# Editing a minibinder against a Pseudomonas CdiI immunity protein

Target, a CdiI immunity protein domain-containing protein from Pseudomonas (possibly a single domain of it): MNKPLTELQQFFGAYFNQDWTEEYSSADEVIDSFLQDSSKDVIISVKKEILELINSYTNESDLQENLLYEQYCYYYYSHQWPSGLLWLSHIMKKFDKYLNTMKF

Starting binder, 67 residues: RLERLQARLAKLIARREAIVEEHTRTYMEKGLSDDEDRAFSEAEDLQDALIEATKGRIAREKAELAQ

Here is the predicted structure of the unmutated complex.
């Protein structure tokens, strides 16, 4: 496993780590923190990878397993979201809103 | 953004240290199965990769500020 982490793995692994609730009160706070830490280029790259992930999986169970085991996301989104597709779409919408507020 | 990334790096380093401490404590208290030892080692490796990636972002930010 010597391959460098993808931008998506870095987002989920660093911010939605196993103990993320010790630092944050909600998943939206985690997303906002990532946005505040990140350049425009990083945010765009993560958004692209989220879209690729959504397009790669048509089965909710497979998507759920990928998010935990391959992307290192320790947020159990099904408590608040009907599907990974809907939660990931929410993330992309938050990214778009934030990107619209950024200046060159 | 540089200050935020530096704070994030410090948190990632602290998390790595906490994982190493738990790895050692568990070994000393009850020993480790091969599966348990592997799980700890994999968690440590992930933190190392995240630390290096964050250092890369910090270096990139510093280079951009120097322009």
């Amino acid at each position: 496993m010597n391959k460098p982490l993808t931008e998506l793995q870095q987002f989920f692994g660093a911010y939605f780590n196993q103990d993320w609730t010790e630092e944050y009160s909600s998943a939206d706070e985690v997303i906002d923190s990532f946005l505040q830490d990140s350049s425009k280029d990083v945010i765009i790259s993560v958004k692209k990878e989220i879209l690729e992930l959504i397009n790669s999986y048509t089965n909710e169970s497979d998507l759920q397993e990928n998010l935990l085991y391959e992307q290192y996301c320790y947020y159990y989104y099904s408590h608040q979201w009907p599907s990974g597709l809907l939660w990931l779409s929410h993330i992309m919408k938050k990214f778009d809103k934030y990107l619209n507020t950024m200046k060159f | 953004r540089l200050e935020r990334l530096q704070a994030r790096l410090a948190k990632l380093i602290a998390r790595r240290e906490a994982i190493v401490e738990e790895h050692t404590r568990t070994y000393m208290e009850k020993g480790l199965s091969d599966d348990e030892d592997r799980a700890f080692s994999e968690a440590e490796d992930l933190q190392d990769a995240l630390i290096e990636a964050t250092k890369g972002r910090i270096a990139r930010e510093k280079a951009e500020l120097a322009q």

The binder meets the site mainly through two helices. Arg4, Arg8, Lys11 and Arg15 on helix 1 face the target's acidic Asp37, Glu23 and Asp19. On helix 2, Leu46, Ala49 and Leu50 cover a patch around target Leu5, while Arg57 reaches target Glu7.

All structures and outcomes here come from computation, so real binding may differ. Each mutant is built on the current lead, initially the starting binder, and compared with it. Residues belong to the binder unless marked as the target's.

## Arg1Met + Arg57His

With Arg1Met + Arg57His, the binder is predicted to hold the target much more firmly. In the N-terminal loop, Met1 still rests on target Ser38 and Ser39 but lacks arginine's hydrogen bond to the Ser38 backbone. His57 replaces a salt bridge to target Glu7 with a hydrogen bond, keeps a bond to target Gln10 and leaves target Val42. Arg4 also loses its bonds to target Ser33. These contacts do not explain the gain, but both edits enter the current lead.

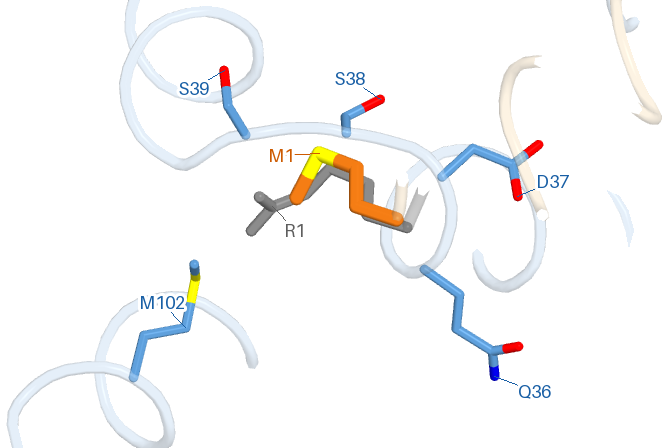
Arg1Met near target Asp37, Ser38 and Ser39, with the old side chain gray, the new one orange and target residues blue. Here and below, any dashes link polar atoms that lie close in one sampled model; the discussion ignores those that don't recur across predictions.

## Thr26Val

Given Thr26Val, the mutant is expected to roughly equal the current lead in binding. Neither side chain at this helix 1 position makes lasting contact with the target, which probably explains why trading a hydroxyl for a methyl matters so little. The edit is set aside.

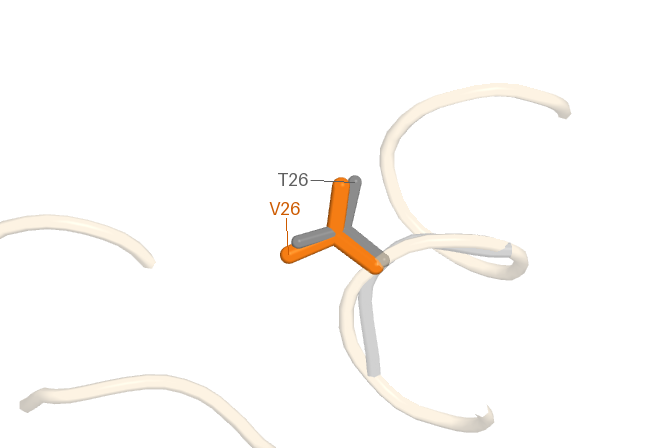
Thr26Val, with no target residue near enough to draw.

## Arg4Pro + Lys11Arg + Asp45Glu

Arg4Pro + Lys11Arg + Asp45Glu makes the binder bind worse in the prediction. Pro4 still touches target Asp37 but loses arginine's salt bridge to it and the hydrogen bond to target Gln36. Arg11 pairs with target Glu23 and now Asp37 too, while position 45 on helix 2 stays off the interface. Losing Arg4 is a plausible cause, though untested alone. The lead is unchanged.

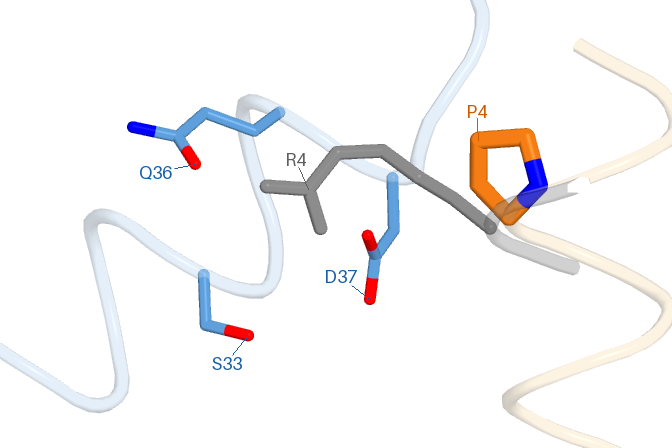
Arg4Pro beside target Ser33, Gln36 and Asp37.

## Lys11Tyr + Asp45Glu

The predicted verdict on Lys11Tyr + Asp45Glu is a large loss. Tyr11 lies against target Glu23 and hydrogen-bonds to target Asn17, but a neutral ring cannot keep lysine's salt bridge to Glu23. Glu45 only grazes target Met1. The missing charge pair may be responsible, although Asp45Glu appears in both this mutant and the last and cannot be cleared. Neither edit is kept.

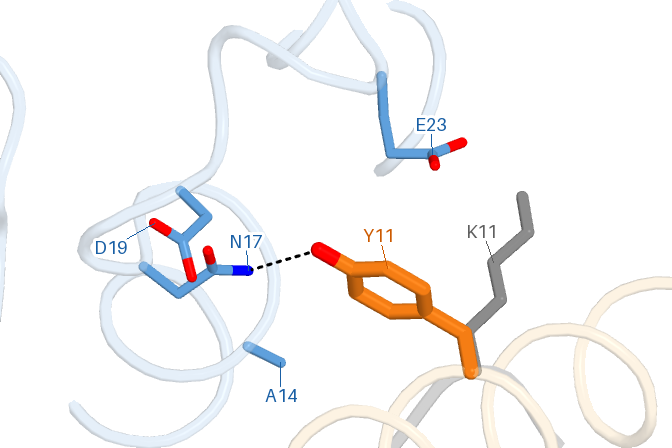
Lys11Tyr near target Asn17, Asp19 and Glu23.

## Leu5Ile + Arg8Tyr

With Leu5Ile + Arg8Tyr, the modelled hold on the target is far weaker, and no reliable pose emerges. In the lead, binder Leu5 merely brushes target Asp37, whereas Arg8 lies on target Tyr15, pairs with target Glu23 and hydrogen-bonds to target Tyr24. Tyrosine lacks the charge for that role, making it the likelier culprit. Both edits are dropped.

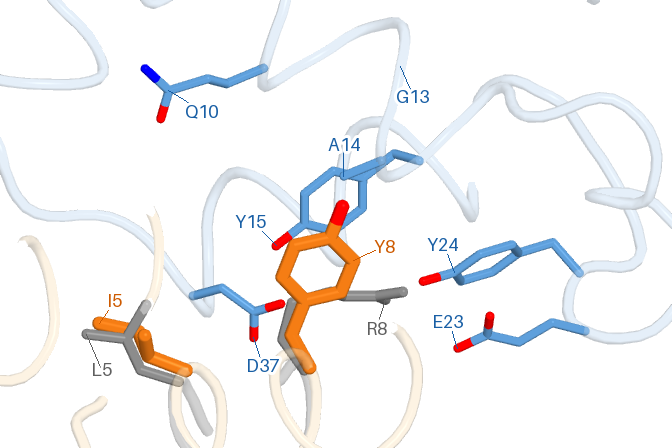
Arg8Tyr and Leu5Ile laid onto the lead's pose, near target Tyr15, Glu23, Tyr24 and Asp37.

## Thr26Val + Ala49Leu + Thr54Gln

Given Thr26Val + Ala49Leu + Thr54Gln, the mutant is expected to surpass the current lead in binding. Position 49 sits against target Leu5 before and after, and leucine offers that nonpolar neighbor more surface. Positions 26 and 54 make no sustained target contact. Fuller packing is a reasonable guess, especially as Thr26Val alone was neutral, but Gln54 may contribute. All three edits carry forward.

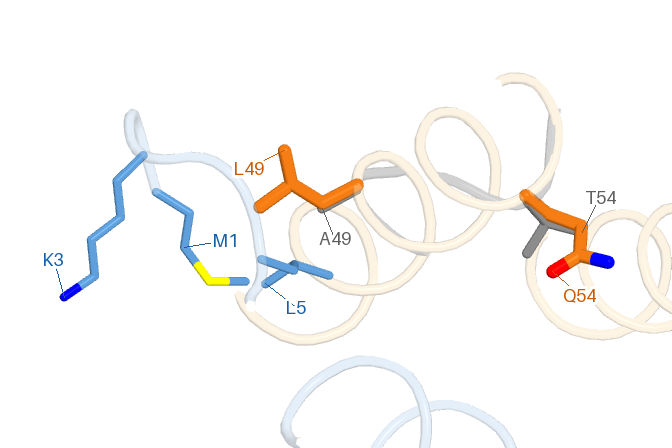
Ala49Leu and Thr54Gln, shown with target Met1, Lys3 and Leu5.

## Arg4Gln + Leu12Ile + Leu50Ala

Arg4Gln + Leu12Ile + Leu50Ala makes predicted binding much worse, leaving the binder's placement uncertain. Gln4 cannot form Arg4's salt bridge to target Asp37. Ile12 reshapes a side chain that rested on target Ala14, and Ala50 shortens one that spanned target Leu5, Gln10, Gly13 and Ala14. Any of these could matter, and none is kept.

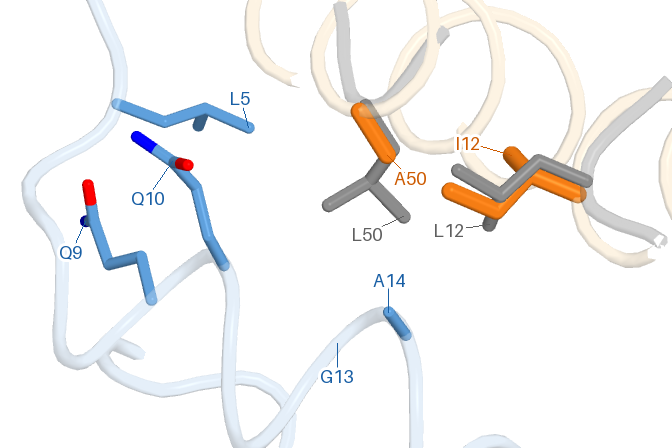
Leu50Ala and Leu12Ile superposed on the lead's pose, near target Leu5, Gln10, Gly13 and Ala14.

## Leu46Phe + Leu49Ala + His57Arg

For Leu46Phe + Leu49Ala + His57Arg, the computed verdict is a large loss. Phe46 keeps leucine's contacts with target Leu5 and Tyr72 and adds target Gly13. Ala49 still touches target Leu5, and Arg57 restores the salt bridge to target Glu7. The contacts give no clear reason for the drop, though two of the edits undo parts of earlier gains. The lead stays.

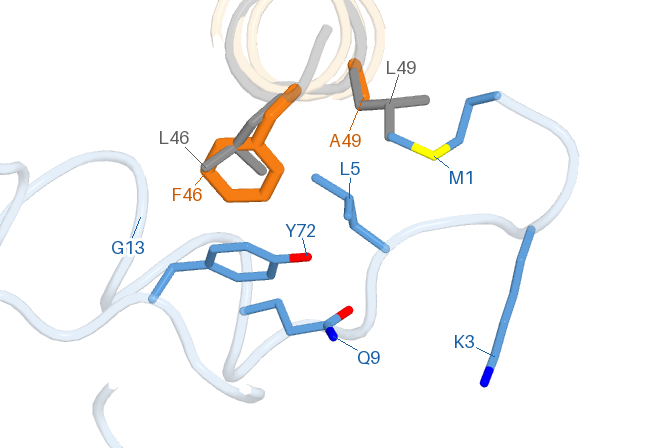
Leu46Phe and Leu49Ala near target Leu5, Gly13 and Tyr72.

## His57Phe

With His57Phe, the binder is predicted to hold the target far less firmly. Phenylalanine settles against target Gln10 and Val42 but cannot make histidine's hydrogen bonds to target Glu7 and Gln10. This single edit suggests that the position needs a polar group, though the Arg57 designs hint that polarity alone is not enough. His57 remains.

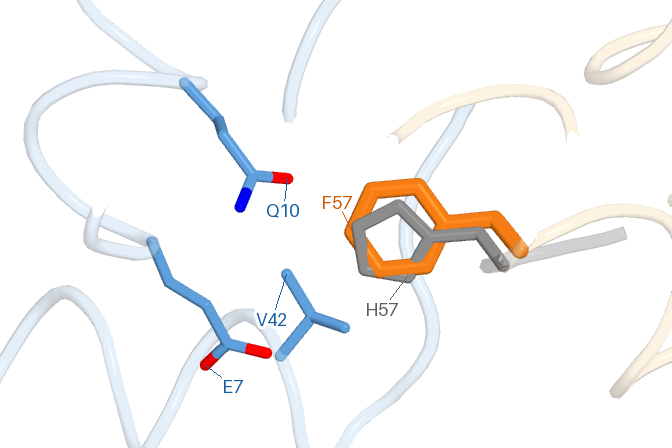
His57Phe beside target Glu7, Gln10 and Val42.

## Met1Arg

Given Met1Arg, the mutant is expected to fall short of the current lead in binding. Arg1 keeps methionine's contacts with target Asp37 and Ser38 and adds target Ser39, yet forms no salt bridge. Elsewhere, the hydrogen bonds from Arg8 to target Tyr15 and from His57 to target Glu7 disappear. An uncharged side chain may suit this loop better than an unpaired charge. Met1 is retained.

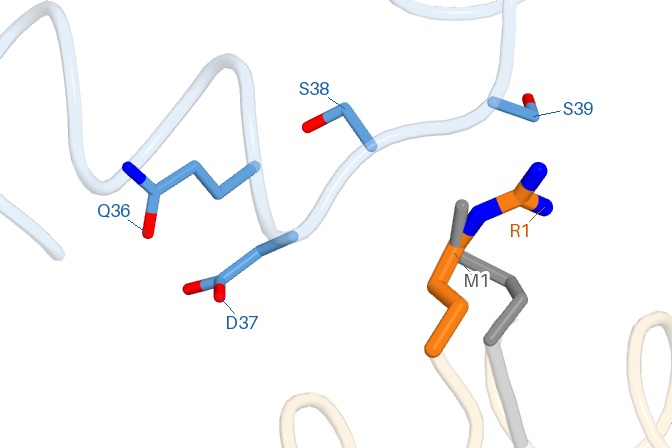
Met1Arg near target Gln36, Asp37, Ser38 and Ser39.

## Arg8Leu + Lys11Glu + Leu49Lys

Arg8Leu + Lys11Glu + Leu49Lys makes the binder bind far worse in the model. Leu8 still lies on target Tyr15 but gives up arginine's hydrogen bonds and its salt bridges to target Glu23 and Asp37. Glu11 puts a negative charge beside target Glu23, where lysine supplied a positive one. Lys49 keeps touching target Leu5. Poorer charge matching probably contributes, and all three edits are discarded.

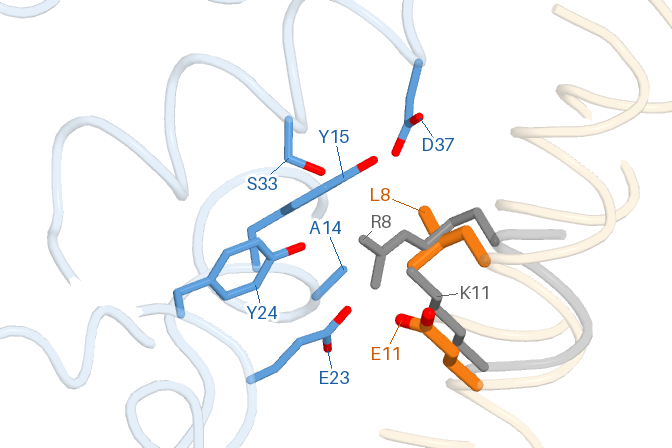
Arg8Leu and Lys11Glu near target Tyr15, Glu23, Tyr24 and Asp37.

## Ala53Gly

The predicted verdict on Ala53Gly is a gain. Alanine packed against target Gln10, which glycine hardly reaches. The Leu50 backbone now hydrogen-bonds to that glutamine, while His57 loses its own bond to it and picks up target Val42. Glycine usually costs helix stability, but removing the methyl may let target Gln10 settle closer to helix 2. This mutant becomes the current lead.

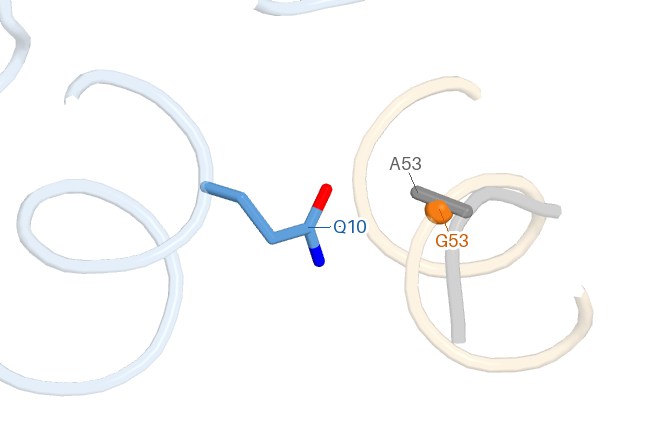
Ala53Gly beside target Gln10.

## Arg15Glu + Leu50Ala

With Arg15Glu + Leu50Ala, the predicted hold is much weaker, and the model finds no dependable pose. Arg15 lay along target Asn17 and paired with target Asp19, which glutamate would tend to repel. Ala50 again removes most of the side chain covering the patch around target Gly13 and Ala14. The two effects cannot be separated, and neither edit is kept.

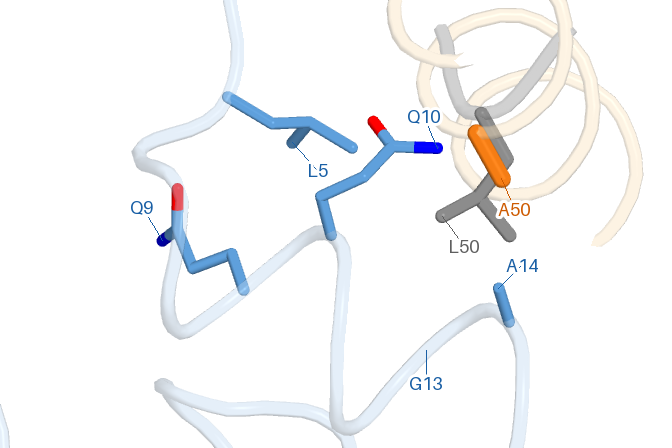
Leu50Ala placed on the lead's pose, near target Leu5, Gln10, Gly13 and Ala14.

## Leu50Val

Given Leu50Val, the mutant is expected to bind about as well as the current lead. Valine stops packing on target Gln10 but keeps the backbone hydrogen bond to it and still covers target Leu5, Gly13 and Ala14. A somewhat smaller hydrophobic side chain therefore seems sufficient. With no clear gain, Leu50 stays.

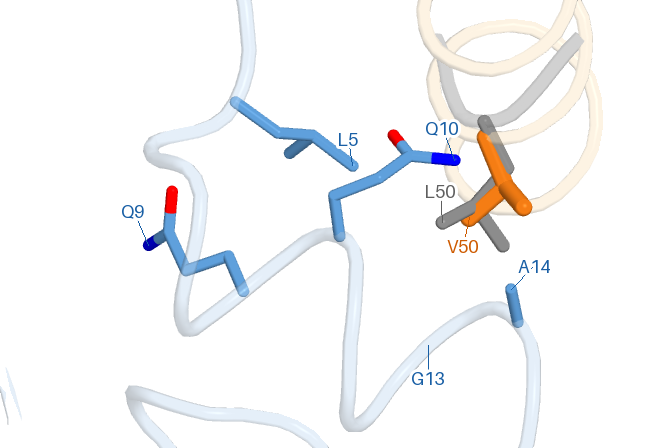
Leu50Val near target Leu5, Gln10, Gly13 and Ala14.

## Arg8Met + Arg16Phe + Asp35Ala

Arg8Met + Arg16Phe + Asp35Ala makes computed binding far worse, with no trustworthy pose. Arg16 and Asp35 had no persistent target contacts. Methionine approaches Arg8 in length but cannot reproduce its salt bridge to target Glu23 or its hydrogen bond to target Tyr24. Every mutant lacking Arg8 fares much worse, which implicates that position, although each carries other edits. The lead stands.

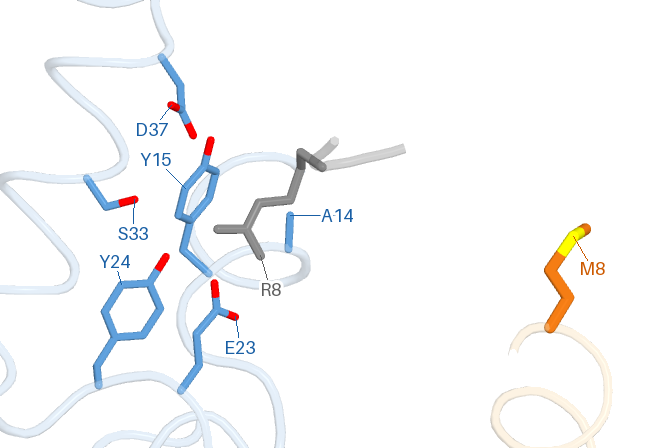
Arg8Met overlaid on the lead's pose, near target Tyr15, Glu23, Tyr24 and Asp37.

## Tyr27Gly

For Tyr27Gly, the predicted verdict is neutral. Neither residue at this helix 1 position engages the target, and the only contact lost is between binder Met1 and target Ser39. Distance from the interface probably explains the tolerance. The edit is not adopted.

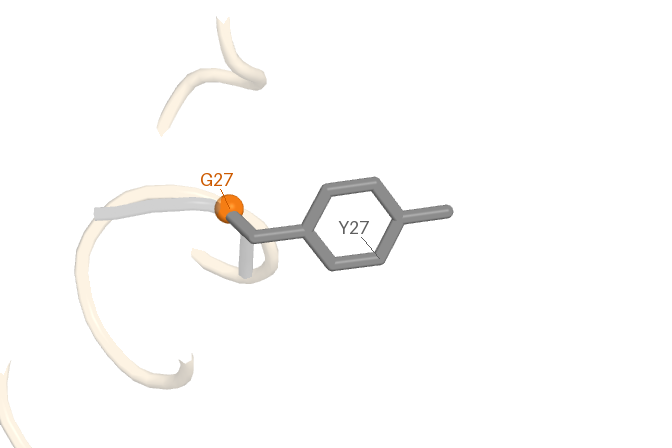
Tyr27Gly, with no target residue close enough to show.

## The final design

The best design is the Ala53Gly mutant, which carries Arg1Met + Thr26Val + Ala49Leu + Ala53Gly + Thr54Gln + Arg57His relative to the start. It is predicted to bind far better than the starting binder, with a confidently modelled interface.

Final sequence: MLERLQARLAKLIARREAIVEEHTRVYMEKGLSDDEDRAFSEAEDLQDLLIEGQKGHIAREKAELAQ

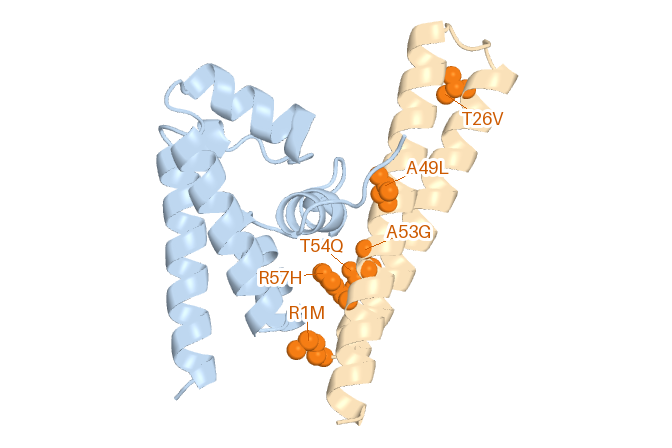
The final complex, with the target pale blue, the binder pale orange and side chains that differ from the start as orange spheres.

## What this target wants

The predictions favor positive charges along helix 1: Arg4 for target Asp37, Arg8 and Lys11 for target Glu23, and Arg15 for target Asp19. Arg8 also engages target Tyr15 and Tyr24. Mutants that neutralize or reverse these charges all fare worse, though always alongside other edits.

They also favor aliphatic side chains over the patch formed by target Leu5, Gly13, Ala14 and Tyr72, with leucine at 12, 46 and 49 and leucine or valine at 50. Glycine at 53 appears to leave room for target Gln10. His57 offers target Glu7 a hydrogen bond, and Arg60 adds a salt bridge to it in the final model. Methionine suits position 1, against target Asp37, Ser38 and Ser39.

The clearest things to avoid are Phe57 and Arg1, each predicted to weaken binding on its own. Ala50 and acidic residues at 11 or 15 look unfavorable too, on evidence from combined edits only.